A binder for this site has to cover a small hydrophobic patch on a helical surface while accommodating the acidic, basic and polar groups around it, including a histidine in an adjoining loop. The target is a transcriptional regulator from Pseudomonadota, possibly a single domain of it, and the binder is an antibody Fv. All structures and effects come from a predictive model, and real binding may differ.

Target: MSLNNVYQKAEETAAYLTVLANAKRIEIVCLLEDSEFSVGALADKVHLSQSALSQHLAKLRSQGLVATRRDGQTIYYRLACPLATRLLTMMQDDEQQLTH

Starting Fv: VH: QVQLVQSGSEVKKPGASVTVSCKASGYTFTSYNMHWVRQAPGQGLEWIGWIDPEDGDTNYGQKFEDRVSMTRETSISTAYMELRSLRSDDTAVYYCLTLSLIFRPGRDYWGQGTLVTVSS VL: DIQMTQSPSTLSASVGDRVTITCRASQTVDKWLAWYQQKPGKAPNILIYKASKLQNGVPARFSGGGSGTEFTLTISGLQPDDFATYYCQQTFSRRTTFGQGTKVEIK

The two are predicted to dock like this:
């Protein structure tokens, strides 16, 4: 393993985790785990303005955590990162086991 | 320990305004919306609105849009709800609360309530 | 705004009874429904969130069911501590709303 490769992985991991280090972005990722949502529907569920939500979605897109698809005039968001799914499962399973 | 500590009870005349404060501790104040809910004597819960403490954005119930203002001061982790043009049917206990119901475990934290009495 | 209608408004029951409270939404709220218990002079406390998820520390005799527009709160084996008022709340919309409440009284 090259030393250069180790630095790139650490930086990439840090950037990824930095985007997840926000309570509202964690909630957005939780909502997208099994369902796609439009911006308006996501804003409703996380109780944000569409403007504030769009800023969070842009950050999530920048790290590949979410992706979009178009259906007519509507843009839908979906979870696009298998690591995010596993992380959420670990966190939810740990909470479930701790809180039974 | 999460705590929401509200200002004391108030007695007001019709036409006046009231401001109820809610001081938060035990969590990052800007991470969750602060909701306001009231309960008239012997009645159910009525949602008034929320404020996003991060940017000060608000969303009010239709019934309250023209009479309520919600603000916050992040440096002291405190939210404020002002209700103007008070009427006798605004007599109620006013609660602040946070909700975290999307992530597991679900959590609700309620202030102790503030009784506002409007009488002539 | 989404209207939440509870039934019954008042329910008389004895310790040990199985009671069911219904909450109906004026439009779909998917699974985004919570149930609260309130005792006189106290703020409400959450029992159930996401229609069926039991909050930590809430006794297993409480359960929630339903989705879309029809929801239930069930208490299996009513205890003295359960005589209280119960509210449903939808969190599907930015403009969250509560049901009118159901008072569970001792028979």
């Amino acid at each position: 393993m090259s030393l250069n490769n180790v630095y790139q992985k650490a930086e990439e991991t840090a950037a990824y985790l930095t985007v997840l280090a926000n309570a509202k972005r964690i909630e957005i990722v939780c909502l997208l785990e099994d369902s796609e949502f439009s911006v308006g529907a996501l804003a409703d569920k996380v109780h944000l303005s569409q403007s504030a939500l769009s800023q969070h979605l842009a950050k999530l897109r920048s790290q590949g955590l979410v992706a979009t698809r178009r259906d007519g005039q509507t843009i839908y968001y979906r979870l696009a990162c298998p690591l995010a799914t596993r992380l959420l499962t670990m966190m939810q399973d740990d909470e479930q086991q701790l809180t039974h | 320990q999460v705590q929401l500590v509200q200002s004391g009870s108030e007695v007001k005349k019709p036409g006046a305004s009231v401001t109820v404060s809610c001081k938060a501790s035990g969590y990052t104040f800007t991470s969750y919306n602060m909701h306001w809910v009231r309960q008239a004597p012997g009645q159910g819960l009525e949602w008034i609105g929320w404020i996003d403490p991060e940017d000060g954005d608000t969303n009010y119930g239709q019934k309250f849009e023209d009479r309520v203002s919600m603000t916050r001061e992040t440096s002291i982790s405190t939210a404020y709800m002002e209700l103007r043009s008070l009427r006798s049917d605004d007599t109620a206990v006013y609660y602040c609360l946070t909700l975290s119901l999307i992530f597991r475990p679900g959590r609700d934290y309620w202030g102790q309530g503030t009784l506002v009495t409007v009488s002539s | 705004d989404i209207q939440m209608t509870q039934s019954p408004s008042t329910l008389s029951a004895s310790v040990g009874d199985r009671v069911t409270i219904t909450c109906r939404a004026s439009q779909t709220v998917d699974k985004w429904l919570a149930w609260y218990q309130q005792k006189p002079g106290k703020a409400p406390n959450i029992l159930i969130y996401k229609a069926s998820k039991l909050q930590n520390g809430v006794p297993a005799r409480f359960s929630g069911g339903g989705s879309g527009t029809e929801f239930t709160l069930t208490i299996s084996g009513l205890q003295p501590d359960d005589f209280a008022t119960y509210y449903c709340q939808q969190t599907f919309s930015r403009r969250t709303t509560f049901g009118q409440g159901t008072k569970v009284e001792i028979k």

Numbering is sequential along each chain. Binder residues are marked heavy or light, and unmarked residues belong to the target. Initially, heavy I102 and F103 in CDR-H3 cover the hydrophobic patch, while heavy N33, heavy W50 and CDR-L3 surround the loop at H47. Each variant is compared with the parent, the best design up to that point.

## Variant 1

Light D30→E lengthens a CDR-L1 acid that has no consistent contact with the target. Predicted affinity is essentially unchanged, and the parent stays. The glutamate only grazes K45, apparently too little to matter, although heavy R104 now rests against Q92.

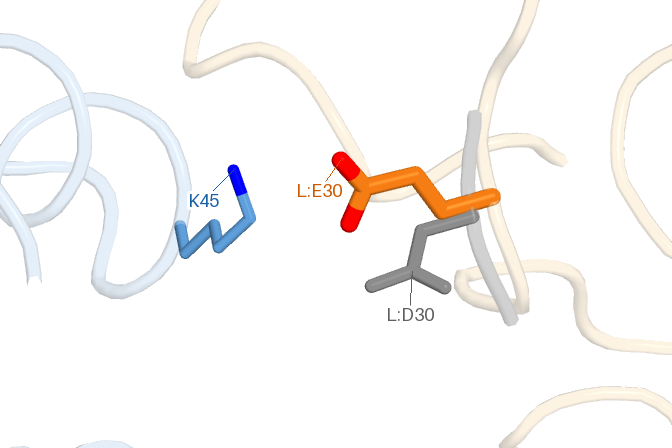
Light D30→E near K45, with the old side chain gray, the new one orange and the target blue, as in all close-ups. Each close-up shows one of several predicted models, with close polar atoms joined by dashes; the text counts only contacts that most of the models share.

## Variant 2

Heavy R104→Y replaces a CDR-H3 residue that brushes Q92 and E95. It comes with light W32→F, against L31 and K45, and light N56→H, which starts out of contact. The modelled interface deteriorates, so the parent is kept. Heavy Y104 lies against M91 and E95, light F32 keeps both partners, and light H56 skims L98 and T99. These contacts do not explain the decline.

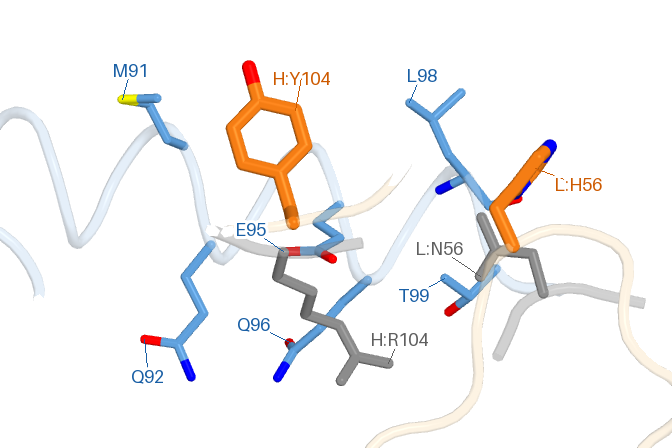
Heavy R104→Y and light N56→H with M91, Q92, E95, Q96, L98 and T99.

## Variant 3

Heavy F103→L changes the ring that covers I26, C30 and M91. Alongside are heavy D55→N, at the fringe of A52, and light K31→V, which has no partner. Predicted affinity increases, and this variant becomes the parent.

Heavy L103 retains only C30, and the other edits add no contacts. Elsewhere, heavy N33 gains a hydrogen bond to K24, and the backbone of light R94 changes how it bonds to D44. A smaller side chain may let the loops settle better, but no edit is isolated.

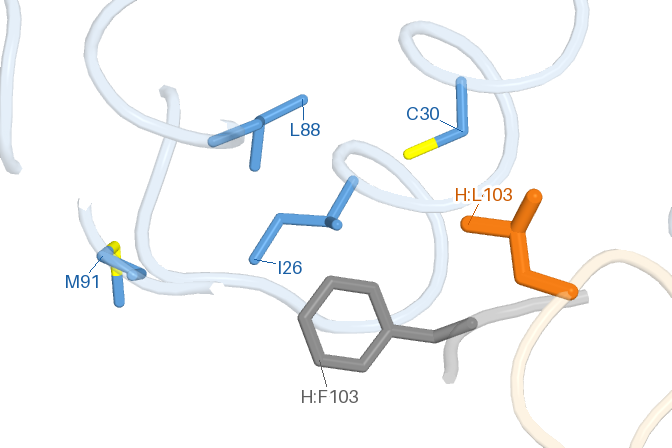
Heavy F103→L with I26, C30, L88 and M91.

## Variant 4

Heavy N33→S shortens the CDR-H1 residue that hydrogen-bonds to K24 and the H47 backbone. Heavy S31→N, loosely near A23 and K24, and heavy L101→I, out of contact, accompany it. A large predicted loss follows, and the edits are dropped.

Heavy S33 keeps the H47 bond but not the one to K24. Heavy N31 meets A23 and heavy H35 engages H47, yet heavy I102 leaves E27 and V46, and light S93 loses its bond to H47. The combination seems to unsettle both the patch and the loop.

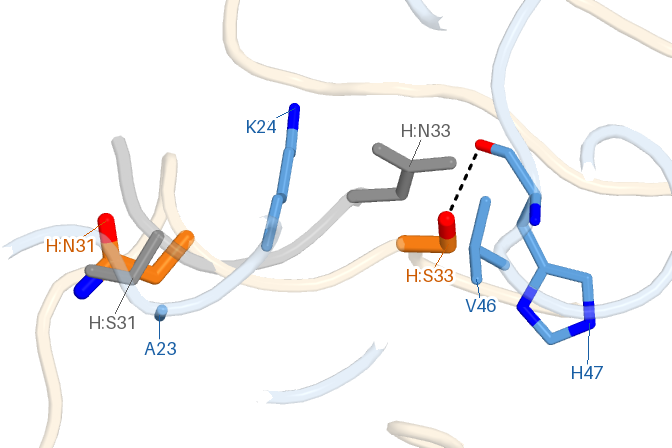
Heavy N33→S and S31→N with A23, K24, V46 and H47.

## Variant 5

Light R94→L replaces a CDR-L3 arginine that lies along A43, D44 and H47, salt-bridges D44, and hydrogen-bonds to D44 and the L48 backbone. Also edited are heavy Y32→L, loosely touching A23, K24 and E27, and heavy Y109→F, with no partner. The set is predicted to be severely damaging, and the parent stands.

Light L94 keeps the packing without the polar bonds. Heavy L32 no longer reaches E27, and heavy I102 loses V46, though heavy L103 gains I26. The cost could arise in either chain.

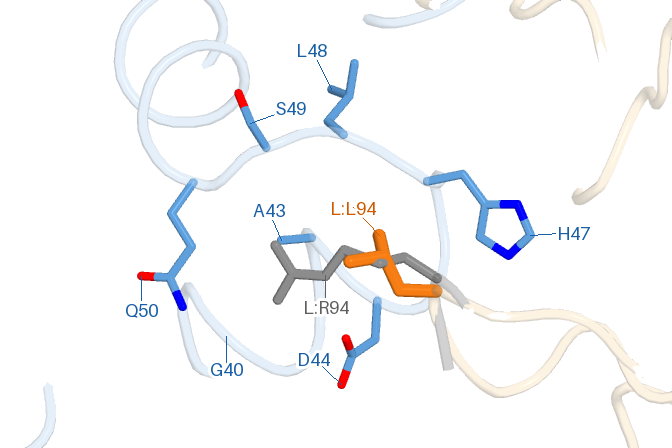
Light R94→L with G40, A43, D44 and the stretch from H47 to Q50.

## Variant 6

Light F92→D exchanges a CDR-L3 ring lying against K45 for an acid. The edit is predicted to be advantageous and is carried forward. Light D92 forms a salt bridge with K45, and light R94 regains its main-chain hydrogen bond with the D44 backbone. A carboxylate can pair with the lysine's ammonium group, which probably suits this spot better than aromatic packing.

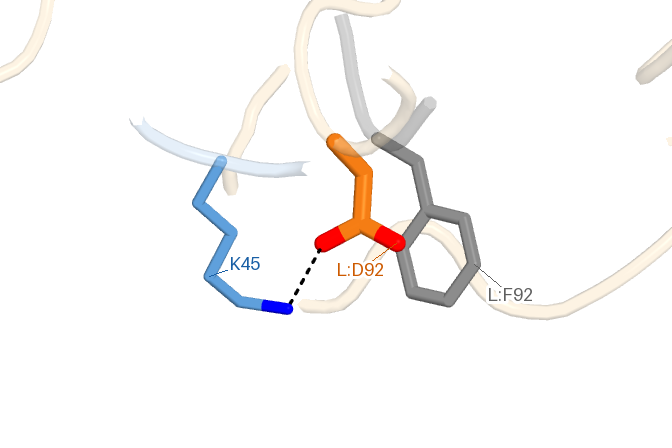
Light F92→D beside K45.

## Variant 7

Heavy I102→V trims the residue contacting E27, L31 and V46. Heavy R104→G removes a side chain brushing Q92 and E95, and light D92→E extends the acid paired with K45. Predicted affinity decreases, leaving the parent in place.

Light E92 preserves the salt bridge, whereas heavy V102 loses V46 and heavy G104 has no partner. Thinner packing by CDR-H3, or a more flexible loop, may be responsible.

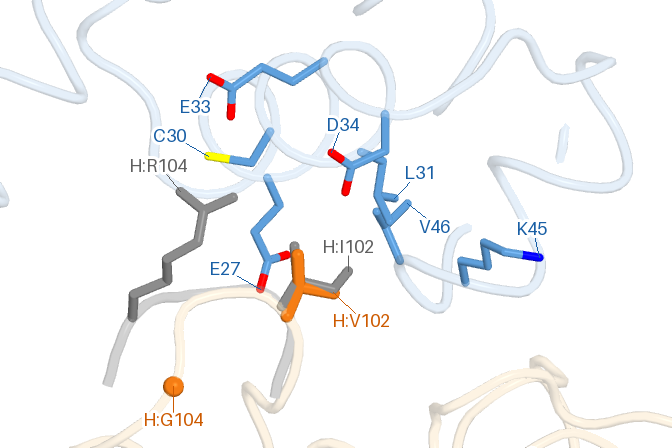
Heavy I102→V and R104→G with E27, C30, L31, E33, D34, K45 and V46.

## Variant 8

Light T96→K places a long cation at a CDR-L3 position that just reaches H47. The modelled interface deteriorates sharply, and the edit is discarded.

The lysine contacts H47 and hydrogen-bonds to the D44 backbone, while the light D92 backbone bonds to K45. However, light T91 and S93 both lose their backbone bonds to H47, and light R94 leaves A43. The longer side chain probably disrupts the fit around the histidine, at a cost its new contacts cannot repay.

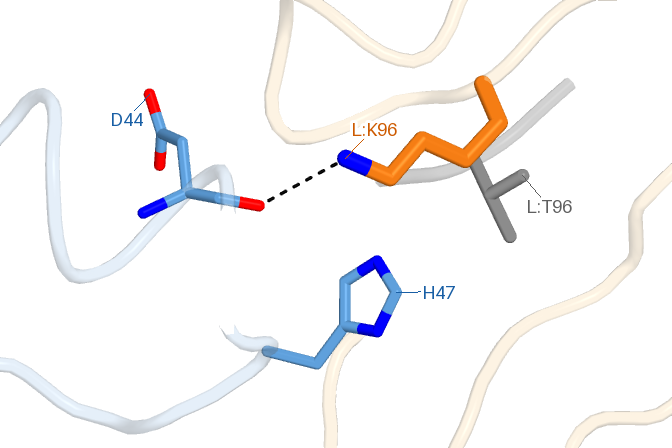
Light T96→K with D44 and H47.

## Variant 9

Heavy W50→Q replaces the CDR-H2 indole resting against H47 and L48. The result is a predicted loss, and the parent is retained. Glutamine still touches H47 and hydrogen-bonds to it, but gives up L48, which light R94 now contacts. A broad ring spanning both residues appears to be worth more than the added polar bond.

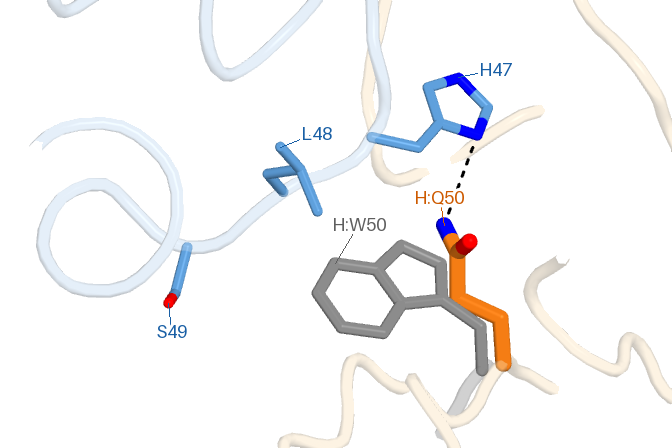
Heavy W50→Q with H47, L48 and S49.

## Variant 10

Heavy Y32→W enlarges the ring against A23, and light T96→V removes a hydroxyl near H47. Heavy D108→V and light D30→E alter residues without regular contacts. The modelled interface improves, and all four edits enter the parent.

Heavy W32 spans A23 and E27, light E30 salt-bridges K45, and heavy E54 gains a hydrogen bond to N22. Light V96 remains marginal to H47, and heavy V108 makes no contact. The new interactions may help, but credit cannot be assigned, and light D30→E alone was neutral in variant 1.

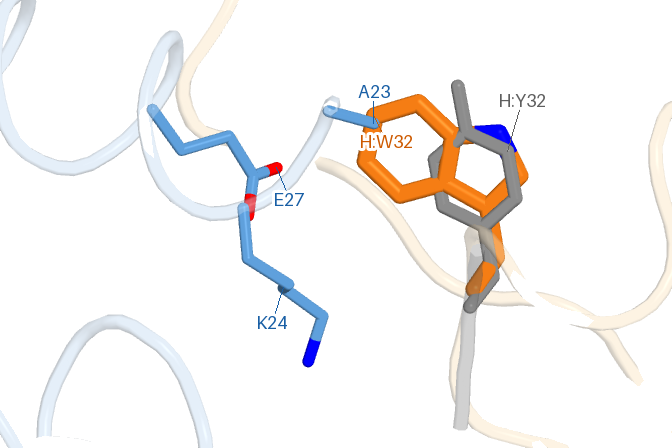
Heavy Y32→W with A23, K24 and E27.

## Variant 11

Light E30→K reverses a charge paired with K45. Light T91→Q alters a residue that touches H47 and bonds to it through the backbone, and heavy D57→N neutralizes the partner of S49. Predicted affinity decreases steeply, so none is kept.

Light K30 puts a positive charge near K45, and light Q91 loses the H47 bond, while heavy N57 still bonds to S49. The heavy E54 bond to N22 and the heavy I102 contact with C30 also disappear. Repulsion and a looser hold on the loop plausibly combine.

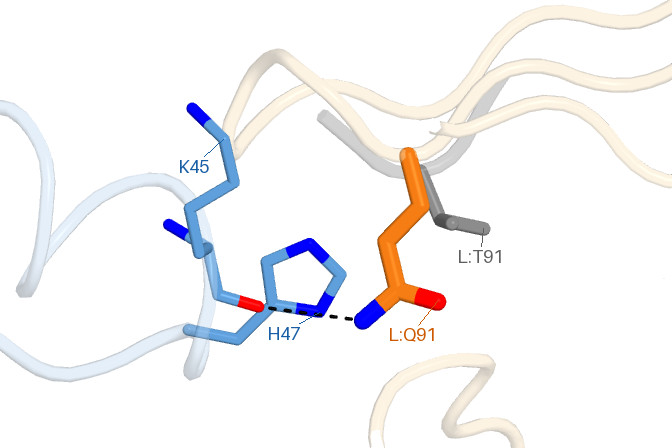
Light T91→Q with K45 and H47.

## Variant 12

In CDR-H3, heavy S100→D replaces a hydrogen-bond partner of E27. Heavy I102→L reshapes the residue covering E27, C30, L31 and V46, and heavy L103→F enlarges the one against I26, E27 and C30. Heavy S31→N, near A23 and K24, completes the set. The predicted loss is large, and the parent is unchanged.

Heavy D100 brings a like charge close to E27, a likely penalty. Heavy L102 trades C30 and L31 for K45, and heavy F103 trades I26 for L31. Heavy N31 meets A23, but heavy N33 loses K24.

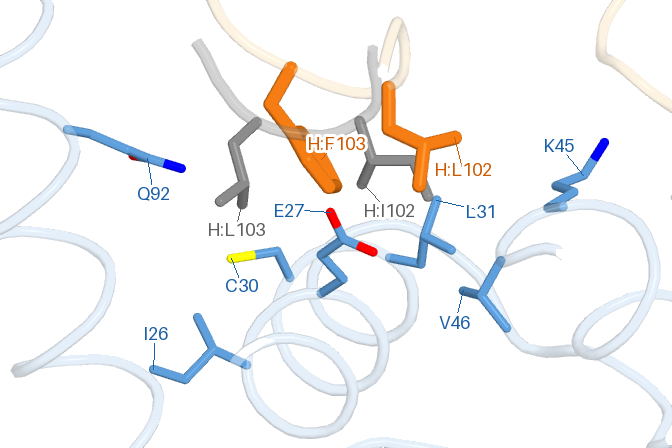
Heavy I102→L and L103→F with I26, E27, C30, L31, K45, V46 and Q92.

## Variant 13

Heavy I102→T introduces a hydroxyl against E27, C30, L31 and V46, and heavy W50→F shrinks the ring over H47 and L48. Light D92→T and S93→A change the residues that salt-bridge K45 and backbone-bond to H47, respectively. Together they are predicted to be highly damaging and are set aside.

Heavy T102 loses C30 and V46, heavy F50 loses L48, and light T92 offers K45 only a hydrogen bond. Light T91 and A93 no longer bond to H47. The decline probably reflects weakening at several places.

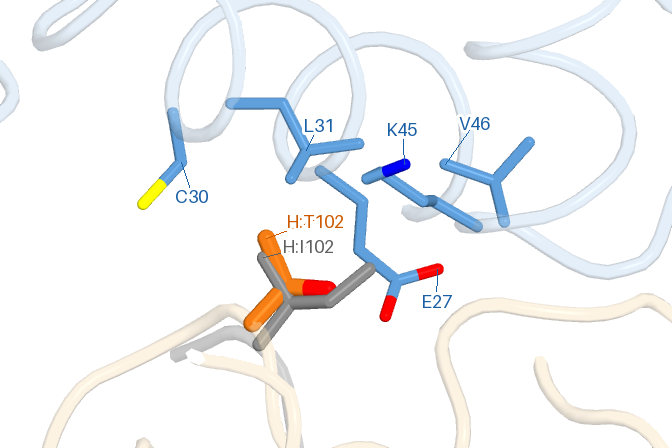
Heavy I102→T with E27, C30, L31, K45 and V46.

## Variant 14

Light D92→H replaces an acid paired with K45, and heavy W32→Y reduces the ring against A23 and E27. Heavy L99→M and light V31→Y involve residues without partners. The modelled interface deteriorates, and the parent remains.

Light H92 hydrogen-bonds to K45 without a salt bridge, and heavy Y32 only skims E27. Heavy N33 loses K24, heavy S100 loses E27, and heavy I102 loses C30. The missing charge pair may contribute, as may these indirect changes.

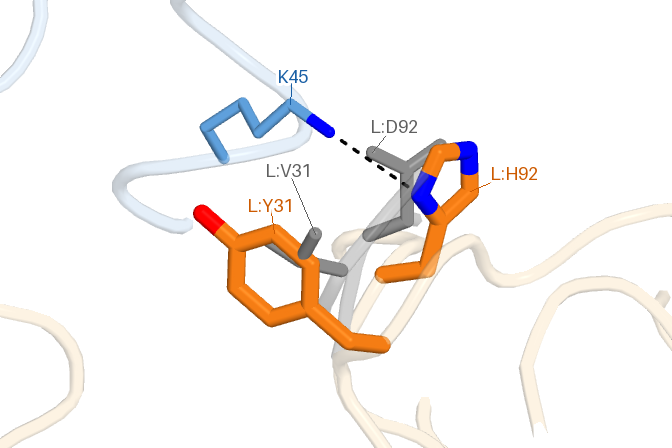
Light D92→H and V31→Y, shown with K45.

## Variant 15

Heavy N33→L and S100→V replace the groups that hydrogen-bond to K24 and the H47 backbone, and to E27, respectively. They come with heavy D52→N, at the edge of L48, and heavy L103→I, against I26, E27 and C30. Predicted affinity decreases markedly, and the variant is not adopted.

Those hydrogen bonds vanish and the Fv shifts on the target. Heavy I103 loses I26, heavy W32 leaves A23 and E27, and heavy W50 leaves L48, while heavy R104 finds E33, T85 and L88. The polar side chains may have helped fix the binder's orientation.

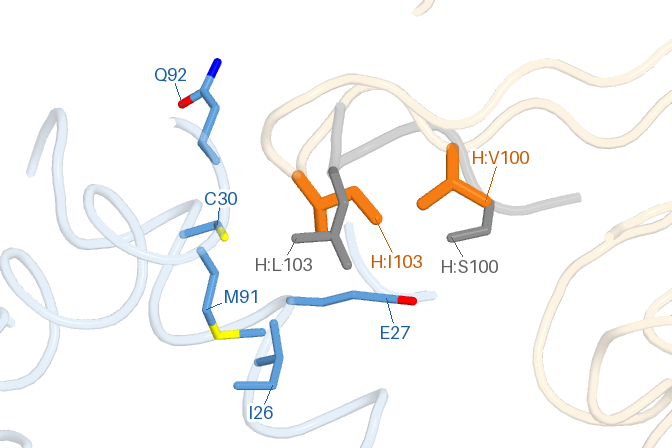
Heavy L103→I and S100→V with I26, E27, C30, M91 and Q92.

## Variant 16

Light R94→L, now alone, replaces the arginine that contacts A43, D44 and H47 and holds D44 through a salt bridge and backbone bonds. The edit is predicted to be tolerated, with no clear gain, so the parent keeps arginine.

Leucine still lies against D44 and H47, but the polar bonds go, as does the heavy E54 bond to N22. Packing apparently suffices here, which suggests that the decline in variant 5 depended on its other edits or its earlier parent.

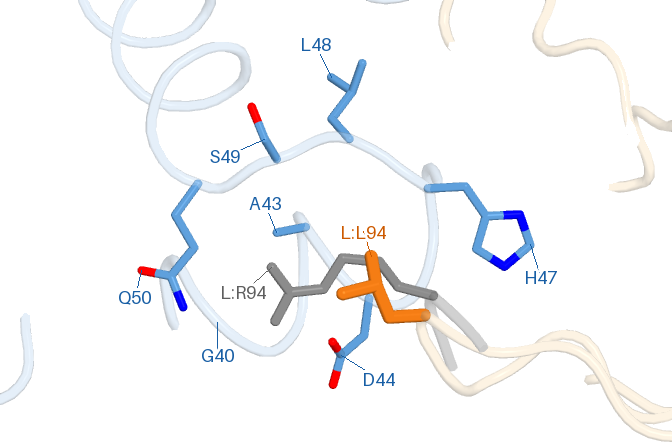
Light R94→L alone, with G40, A43, D44 and the stretch from H47 to Q50.

## Variant 17

Heavy I102→F sets a ring against E27, C30, L31 and V46. Heavy W50→Y alters the cover over H47 and L48, and light W32→R replaces an indole touching L31. A large predicted loss results, and the parent is preserved.

Heavy F102 exchanges C30 for K45, and heavy L103 also loses C30. Heavy Y50 bonds to the H47 backbone but misses L48. Light R32 sits against the like-charged K45, and the light E30 salt bridge disappears. Repulsion and poorer packing are both plausible causes.

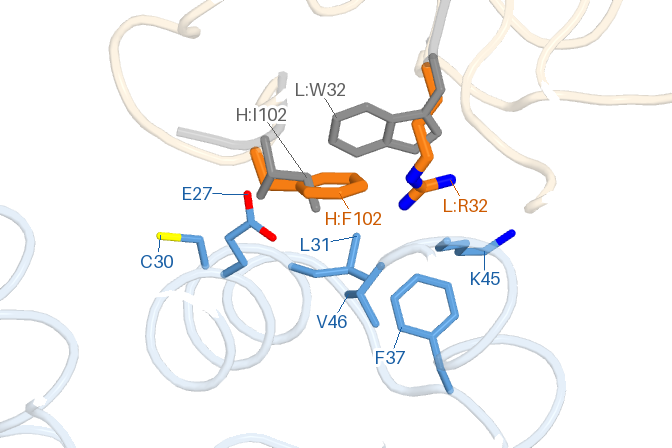
Heavy I102→F and light W32→R with E27, C30, L31, F37, K45 and V46.

## Variant 18

Heavy W32→Y, against A23 and E27, and light E30→D, paired with K45, restore starting residues. Light K53→R and Q55→H alter CDR-L2 positions that make no contact. Predicted affinity holds about level, and the parent stays.

Heavy Y32 keeps A23 but not E27, and light D30 still salt-bridges K45. Either ring and either acid therefore seem adequate, hinting that the gain in variant 10 may owe something to its valine edits.

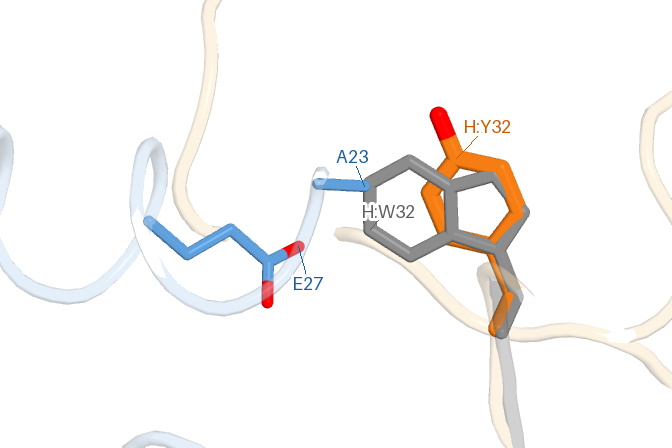
Heavy W32→Y with A23 and E27.

## The resulting design

The best design is variant 10, carrying heavy Y32→W, D55→N, F103→L and D108→V, with light D30→E, K31→V, F92→D and T96→V. Its interface is modelled confidently and represents a large predicted gain over the start.

Final Fv: VH: QVQLVQSGSEVKKPGASVTVSCKASGYTFTSWNMHWVRQAPGQGLEWIGWIDPENGDTNYGQKFEDRVSMTRETSISTAYMELRSLRSDDTAVYYCLTLSLILRPGRVYWGQGTLVTVSS VL: DIQMTQSPSTLSASVGDRVTITCRASQTVEVWLAWYQQKPGKAPNILIYKASKLQNGVPARFSGGGSGTEFTLTISGLQPDDFATYYCQQTDSRRVTFGQGTKVEIK

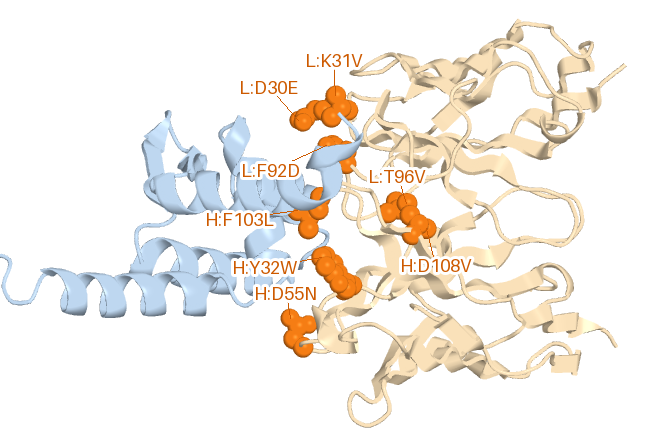
The final complex, with the target pale blue, the binder pale orange and side chains that differ from the start as orange spheres.

## What the target wants

The predictions favor aliphatic side chains on the patch formed by I26, C30, L31 and V46, with isoleucine at heavy 102 and leucine at heavy 103. At its polar rim, they favor an aromatic ring at heavy 32 against A23, and neutral hydrogen-bonding residues at heavy N33 and S100 for K24 and E27. These preferences rest on combined edits.

Single edits give firmer support to an acid at light 92 facing K45, tryptophan at heavy 50 across H47 and L48, and a small residue at light 96, which leaves the backbones of light T91 and S93 bonded to H47. Light 30 accepts either acid, and light 94 accepts leucine as well as arginine.

The modelled results argue against positive charge near K45, an acid beside E27, and new contacts that come at the expense of the existing fit around H47.